The target is the copper chaperone PCu(A)C from the FCB group, possibly just one domain of it.

Target sequence: MGRCMAYVLLLGLLATACSEPHPVEIGDAWVRNILPSQAVTAGYLTLTNSGDQQDRLVAVSTAAFDSVELHEMQVAARGVMKMRKSGPIDLPVNEPVTLERGGLHLMLIGARYPIAAGNDIPLTLHFERSGDLTVAARVKDQP

Starting minibinder: ENNGRVKLTEEQYEKFVIKFREEFELTEEEFDLIYYDIDTNTVYFIGNKFTQEDIEEFYEEFLKS

Every structure and binding effect here is a model prediction, and none is an experimental finding.

The first mutant is F31Y/I34V/Y35M/I46L. Binder Phe31 rests on target Val80, and binder Ile34 grazes target Met81. Binder Tyr35 hydrogen-bonds to target Tyr44 amid Met73, Met83, His105 and Met107, while binder Ile46 contacts target Thr41 and Met107. Under these edits, predicted affinity moves downward. The pose shifts, and of the old ring's partners, the new Met35 keeps only Met73 and Met83. No single edit can be blamed.

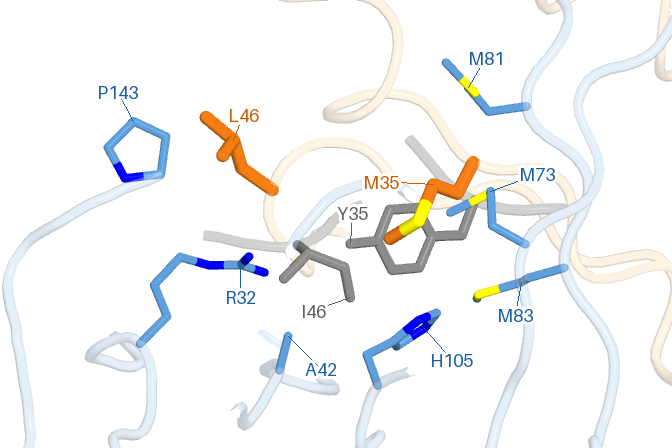
Y35M and I46L near target Arg32, Met73 and Met83, with old side chains gray, new ones orange and target residues blue. Only one of the repeated predictions is pictured each time, with dashes for its possible hydrogen bonds; some don't hold up in repeat predictions, and the text doesn't count them.

I46L alone changes the binder loop residue lying against target Thr41 and Met107. As a result, predicted affinity decreases sharply. The model cannot place the binder reliably, and the contacts don't explain why so small an edit costs so much.

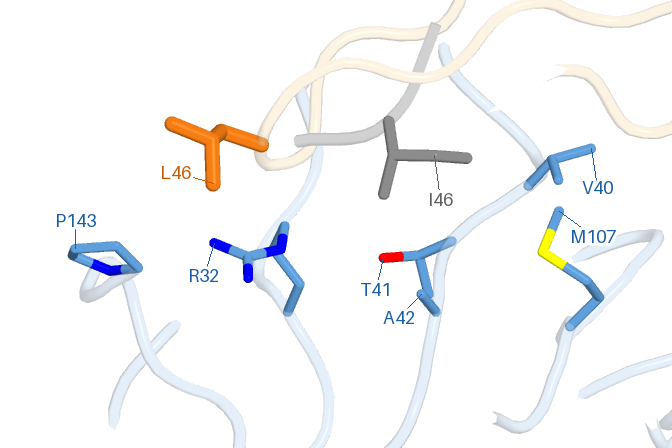
I46L laid onto the earlier pose, near target Thr41 and Met107.

N3V/I46E replaces the same isoleucine and binder Asn3, which skims target Ser37 and Ala39. This pair weakens predicted binding. Val3 meets target Ser37 and Glu46 forms a salt bridge with target Arg32, but binder Tyr35 loses its hydrogen bond and its contact with target His105, which may outweigh the gains.

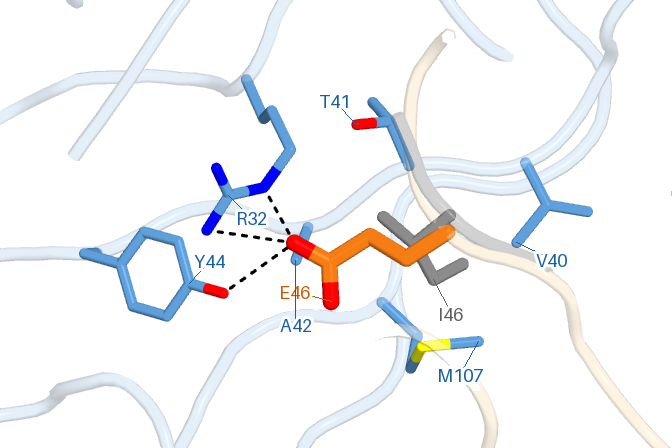
I46E near target Arg32, Thr41 and Met107.

I18Q/F31R/Y36I/I46V edits position 46 along with binder Ile18, Phe31 and Tyr36, which touch target Arg78, Val80 and Lys82 respectively. Tyr36 also pairs backbones with target Met81 and Met83. For this mutant, predicted binding is much lower. No dependable pose emerges, perhaps because so much nonpolar packing changes at once.

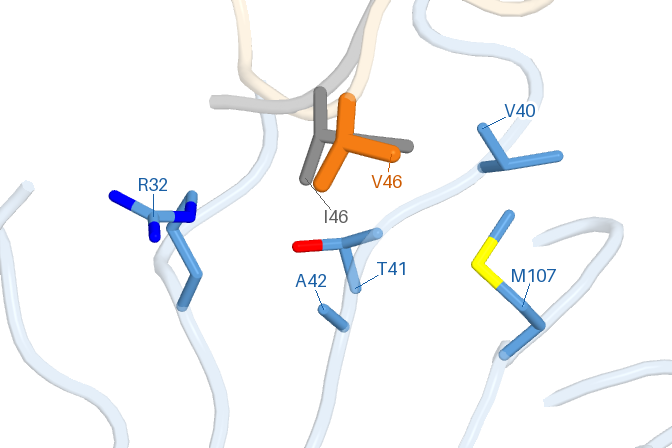
I46V near target Arg32, Thr41 and Met107.

In D39E/N48G, binder Asp39 starts out hydrogen-bonded to the backbone of target Lys85, while binder Asn48 lies against target Ile34 and Leu35 and bonds to Asp141. Under these edits, predicted affinity moves upward, making this the best design so far. Glu39 leans on target Arg84, and binder Gly47 gains a backbone hydrogen bond to target Gln38. Glycine at 48 may let the loop settle more comfortably, though the edits aren't separated here.

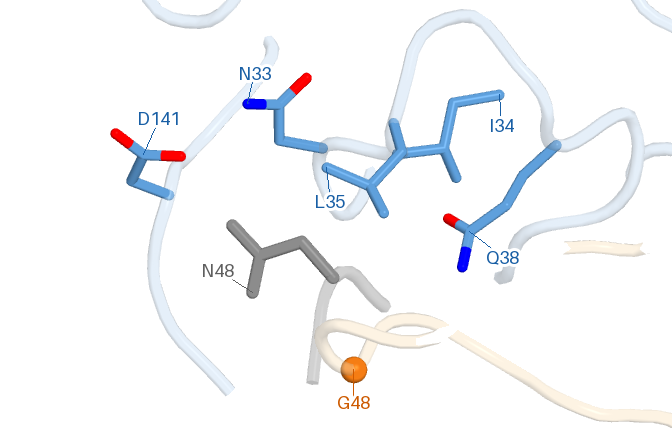
N48G near target Ile34, Leu35, Gln38 and Asp141.

D32E/Q52D alters binder Asp32, which touches target Met81 and bonds to the Gly79 backbone, and binder Gln52, which contacts target Ser37 and Gln38. Predicted affinity holds, so neither edit is kept. Glu32 loses the hydrogen bond and Asp52 makes little contact, but renewed packing against target Arg78 and Val80 may compensate.

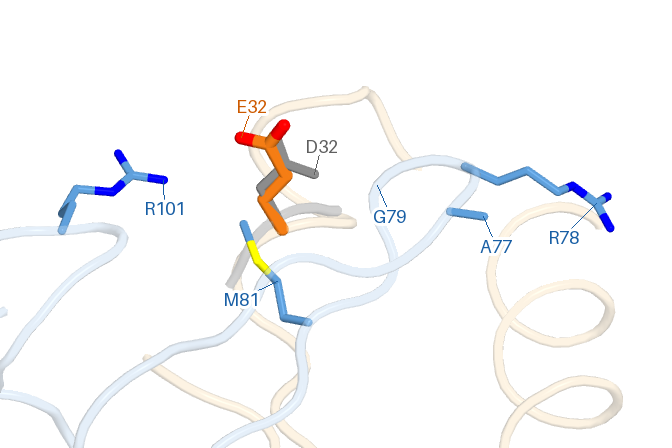
D32E near target Gly79, Met81 and Arg101.

D37E/Y44D changes two binder strand residues: Asp37, against target Met83 and near the like-charged Glu69, and Tyr44, against target Met83, Met107 and Ile109. The pair greatly weakens predicted binding. The binder's placement becomes uncertain. Putting a charge on that greasy patch is a likely cause, although Glu37 could contribute.

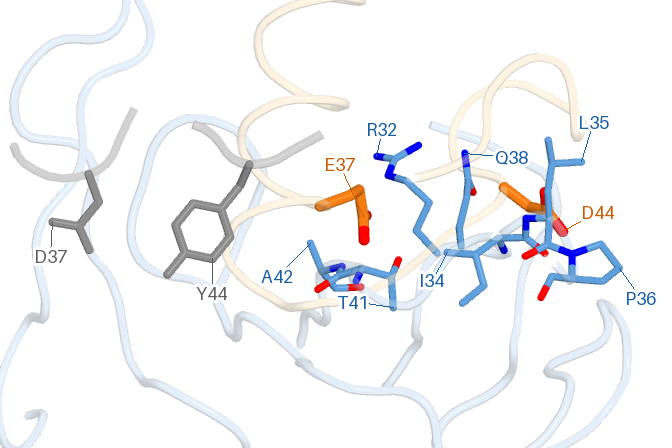
Y44D and D37E laid onto the earlier pose, with target Arg32, Gln38 and Thr41.

Y35M on its own replaces the binder ring that now sits among target Met73, Met81, Met83, His105 and Met107. For Y35M, predicted binding is higher, and it joins the best design so far. Met35 keeps all those partners except Met81, which binder Tyr13 picks up. A flexible nonpolar chain plausibly suits this methionine-rich pocket, although it brought no net gain among the first mutant's edits.

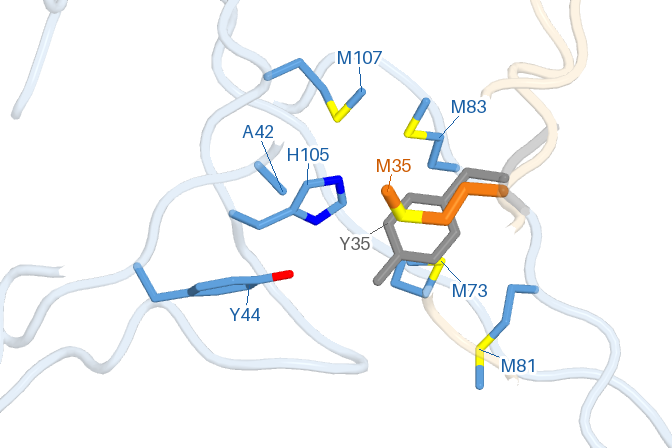
Y35M among target Met73, Met83, His105 and Met107.

Next is E14Q/R21W/G48A/F50I. Binder Glu14 salt-bridges target Lys82, and binder Arg21 bonds to the backbone of target Arg78 and Gly79. Binder Gly48 skirts the target loop around Ile34, and Phe50's backbone bonds to target Gln38. Under these edits, modelled affinity moves downward. Ala48 adds packing and Ile50 keeps the backbone bond, but the salt bridge and arginine hydrogen bonds vanish, and binder Tyr13 loses its grip. A loosened first helix is a reasonable guess.

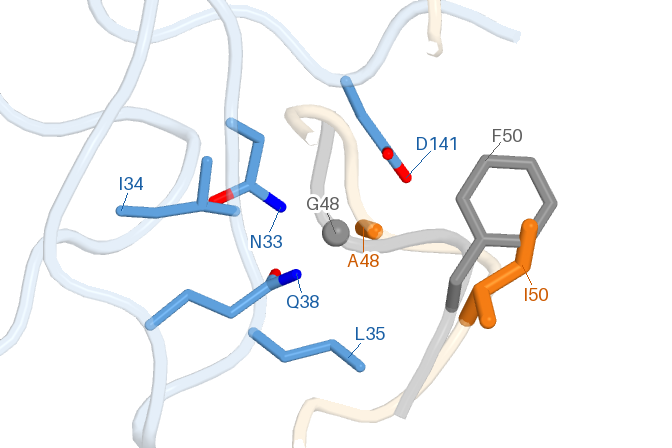
G48A and F50I near target Ile34, Leu35 and Gln38.

E10K/E29M/D37E/E39R edits a set of binder acids. Glu10 pairs with target Lys82, Glu29's backbone bonds to target Arg101, Asp37 touches target Met83, and Glu39 contacts target Arg84 and Lys85. As a result, predicted affinity decreases steeply. No trustworthy complex forms, and reversing charges beside these basic target residues probably contributes.

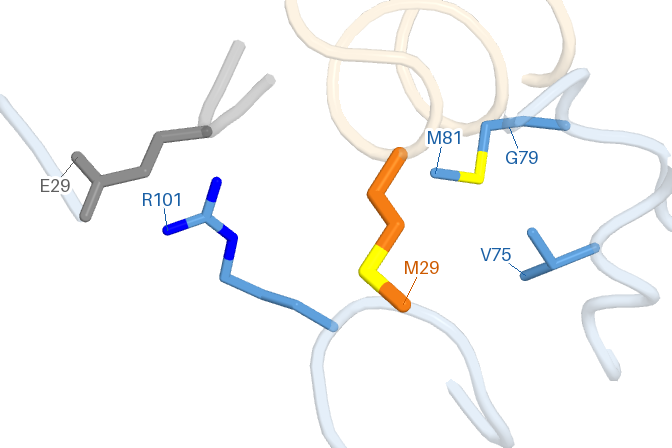
E29M laid onto the earlier pose, near target Met81 and Arg101.

L33R replaces a binder leucine that leans on target Arg32. This edit weakens predicted binding. The new arginine still touches Arg32, so repulsion is a likely cost, and binder Arg21 also loses its hydrogen bonds to the target backbone.

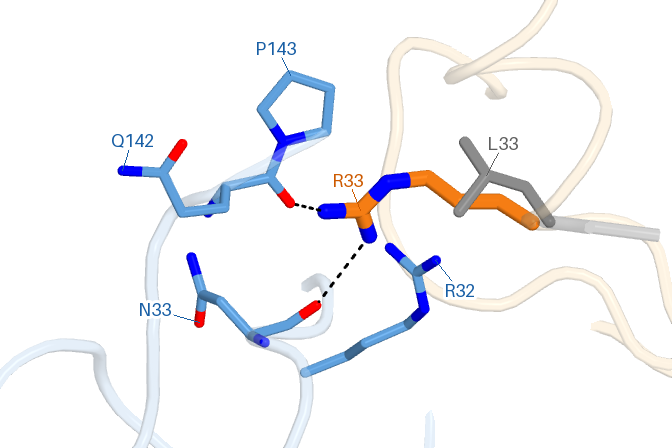
L33R beside target Arg32.

L33F/E39R/F45W/T51D changes that leucine and binder Glu39, beside target Arg84 and Lys85. It also changes binder Phe45 and Thr51, which only brush the target, at Gln38 and Val40 and at Leu35 respectively. For this mutant, predicted binding is far lower. Phe33 scarcely reaches target Arg32, and Arg39 lands beside the positive Lys85. Either could hurt, while Trp45 and Asp51 stay peripheral.

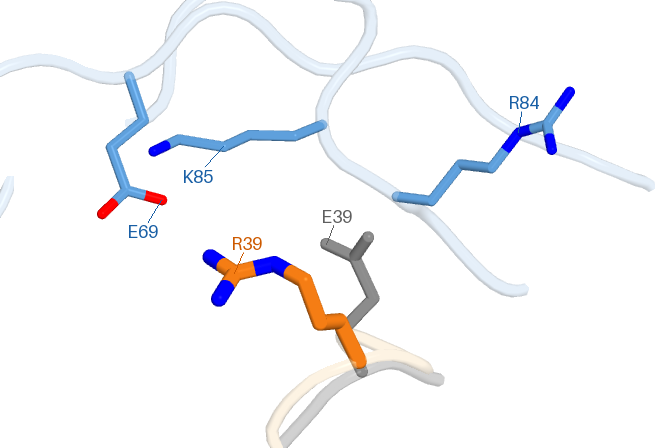
E39R near target Glu69, Arg84 and Lys85.

Y13F removes the hydroxyl from binder Tyr13, which lies on target Val80 and Met81 and hydrogen-bonds to the Met81 backbone. Under Y13F, predicted affinity moves downward. Phe13 retains only Val80, and binder Ile18 and Arg21 lose their hold on target Arg78. The hydroxyl apparently helps anchor this helix.

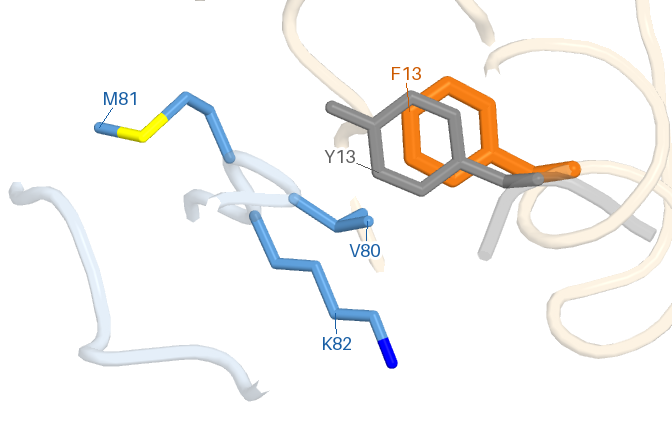
Y13F near target Val80, Met81 and Lys82.

I18L/I46L swaps binder Ile18, against target Arg78, and binder Ile46, now against target Arg32, Val40 and Thr41. Predicted affinity holds, and the edits are set aside. Both leucines keep the same partners. Leu46 is tolerated here, unlike in the starting design, so its effect seems to depend on its surroundings.

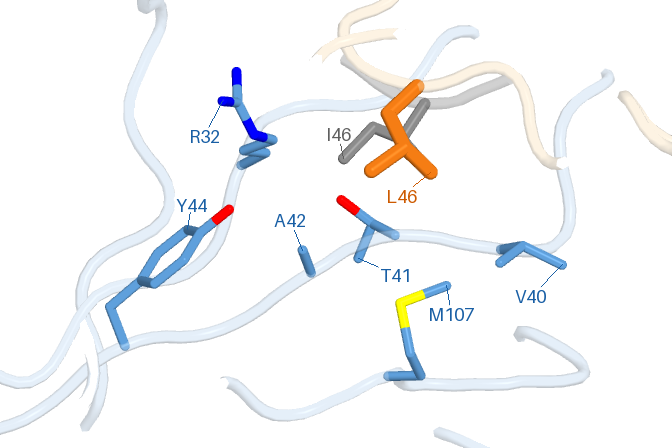
I46L near target Arg32, Val40 and Thr41.

E39D restores the binder's original residue in place of the glutamate contacting target Arg84 and the Lys85 backbone. This reversion leaves predicted binding as is and isn't kept. Asp39 forms a salt bridge with Arg84. Either acid seems to serve, suggesting that N48G supplied the earlier gain.

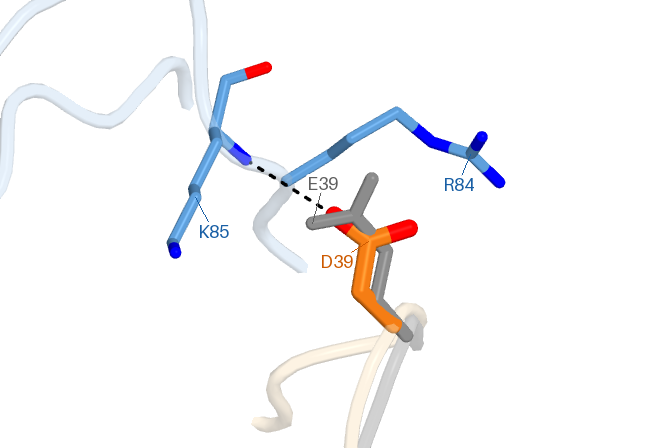
E39D beside target Arg84 and Lys85.

I18G/D37Y/Y44D/F50Y replaces binder Ile18 (on target Arg78), Asp37 (on target Met83), Tyr44 (on target Val40, Met83 and Met107) and Phe50 (backbone-bonded to target Gln38). For this mutant, predicted binding is much lower. The model finds no settled arrangement. Both mutants carrying Y44D behave this way, which casts suspicion on it without isolating it.

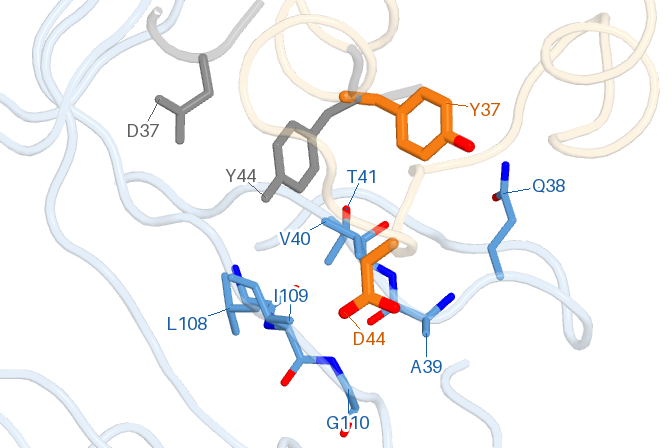
Y44D and D37Y laid onto the earlier pose, with target Val40, Thr41 and Ile109.

F31Y/I46L changes binder Phe31, now only grazing target Arg78, Gly79 and Met81, and binder Ile46, against target Arg32, Val40 and Thr41. Under these edits, predicted affinity does not move, so the best design so far stands. Both replacements keep their predecessors' contacts, and the added hydroxyl finds no target partner.

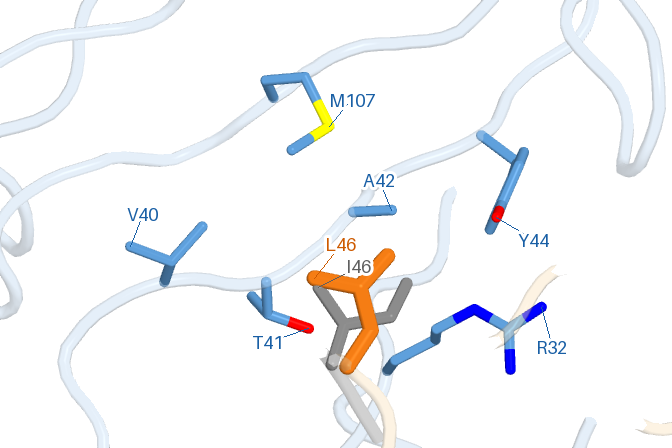
I46L beside target Arg32, Val40 and Thr41.

G4N/F31Y/I46L/Q52D repeats those edits and adds changes at binder Gly4, which has no lasting target contact, and Gln52, which skims target Ser37. As a result, predicted affinity increases, and this becomes the best design so far. Asn4 rests on target Gln38 and hydrogen-bonds to the backbone of Ala39 and Val40, while Asp52 bonds to target Ser37 and Gln38. Since F31Y/I46L alone was neutral, these polar contacts probably explain the gain, though G4N and Q52D can't be credited separately.

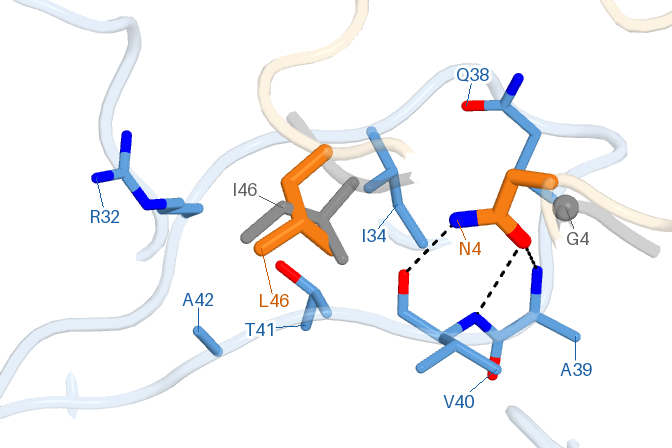
G4N and I46L near target Arg32, Gln38, Ala39 and Val40.

The best design overall carries G4N/F31Y/Y35M/D39E/I46L/N48G/Q52D. It is predicted to bind far better than the start, with a confidently modelled interface.

Final sequence: ENNNRVKLTEEQYEKFVIKFREEFELTEEEYDLIMYDIETNTVYFLGGKFTDEDIEEFYEEFLKS

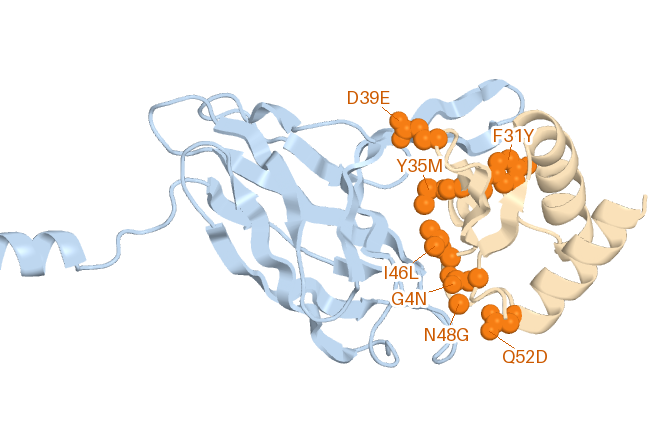
The final complex, with the target pale blue, the binder pale orange and side chains that differ from the start as orange spheres.

The predictions favor a binder strand that pairs with the backbone of target Met81 and Met83 through binder positions 36 and 38. Beside it, they favor methionine at binder 35 for the pocket of target Met73, Met83 and His105, and keeping the aromatic ring at binder 44 over target Val40, Met83 and Met107. Binder 13 does better as tyrosine than phenylalanine, its hydroxyl reaching the target backbone.

Around that core, the favored designs have acids at binder 10 and 14 for target Lys82, either acid at 39 for target Arg84, and arginine at 21 for the backbone of target Arg78 and Gly79. They also pair glycine at binder 48 with asparagine at 4 and aspartate at 52, which hydrogen-bond along target Ser37 to Val40. Binder 46 takes isoleucine or, depending on context, leucine.

The predictions argue against a positive charge at binder 33, next to target Arg32. Less certainly, since these edits came with others, they disfavor positive charges at binder 10 and 39 and an acid at binder 44.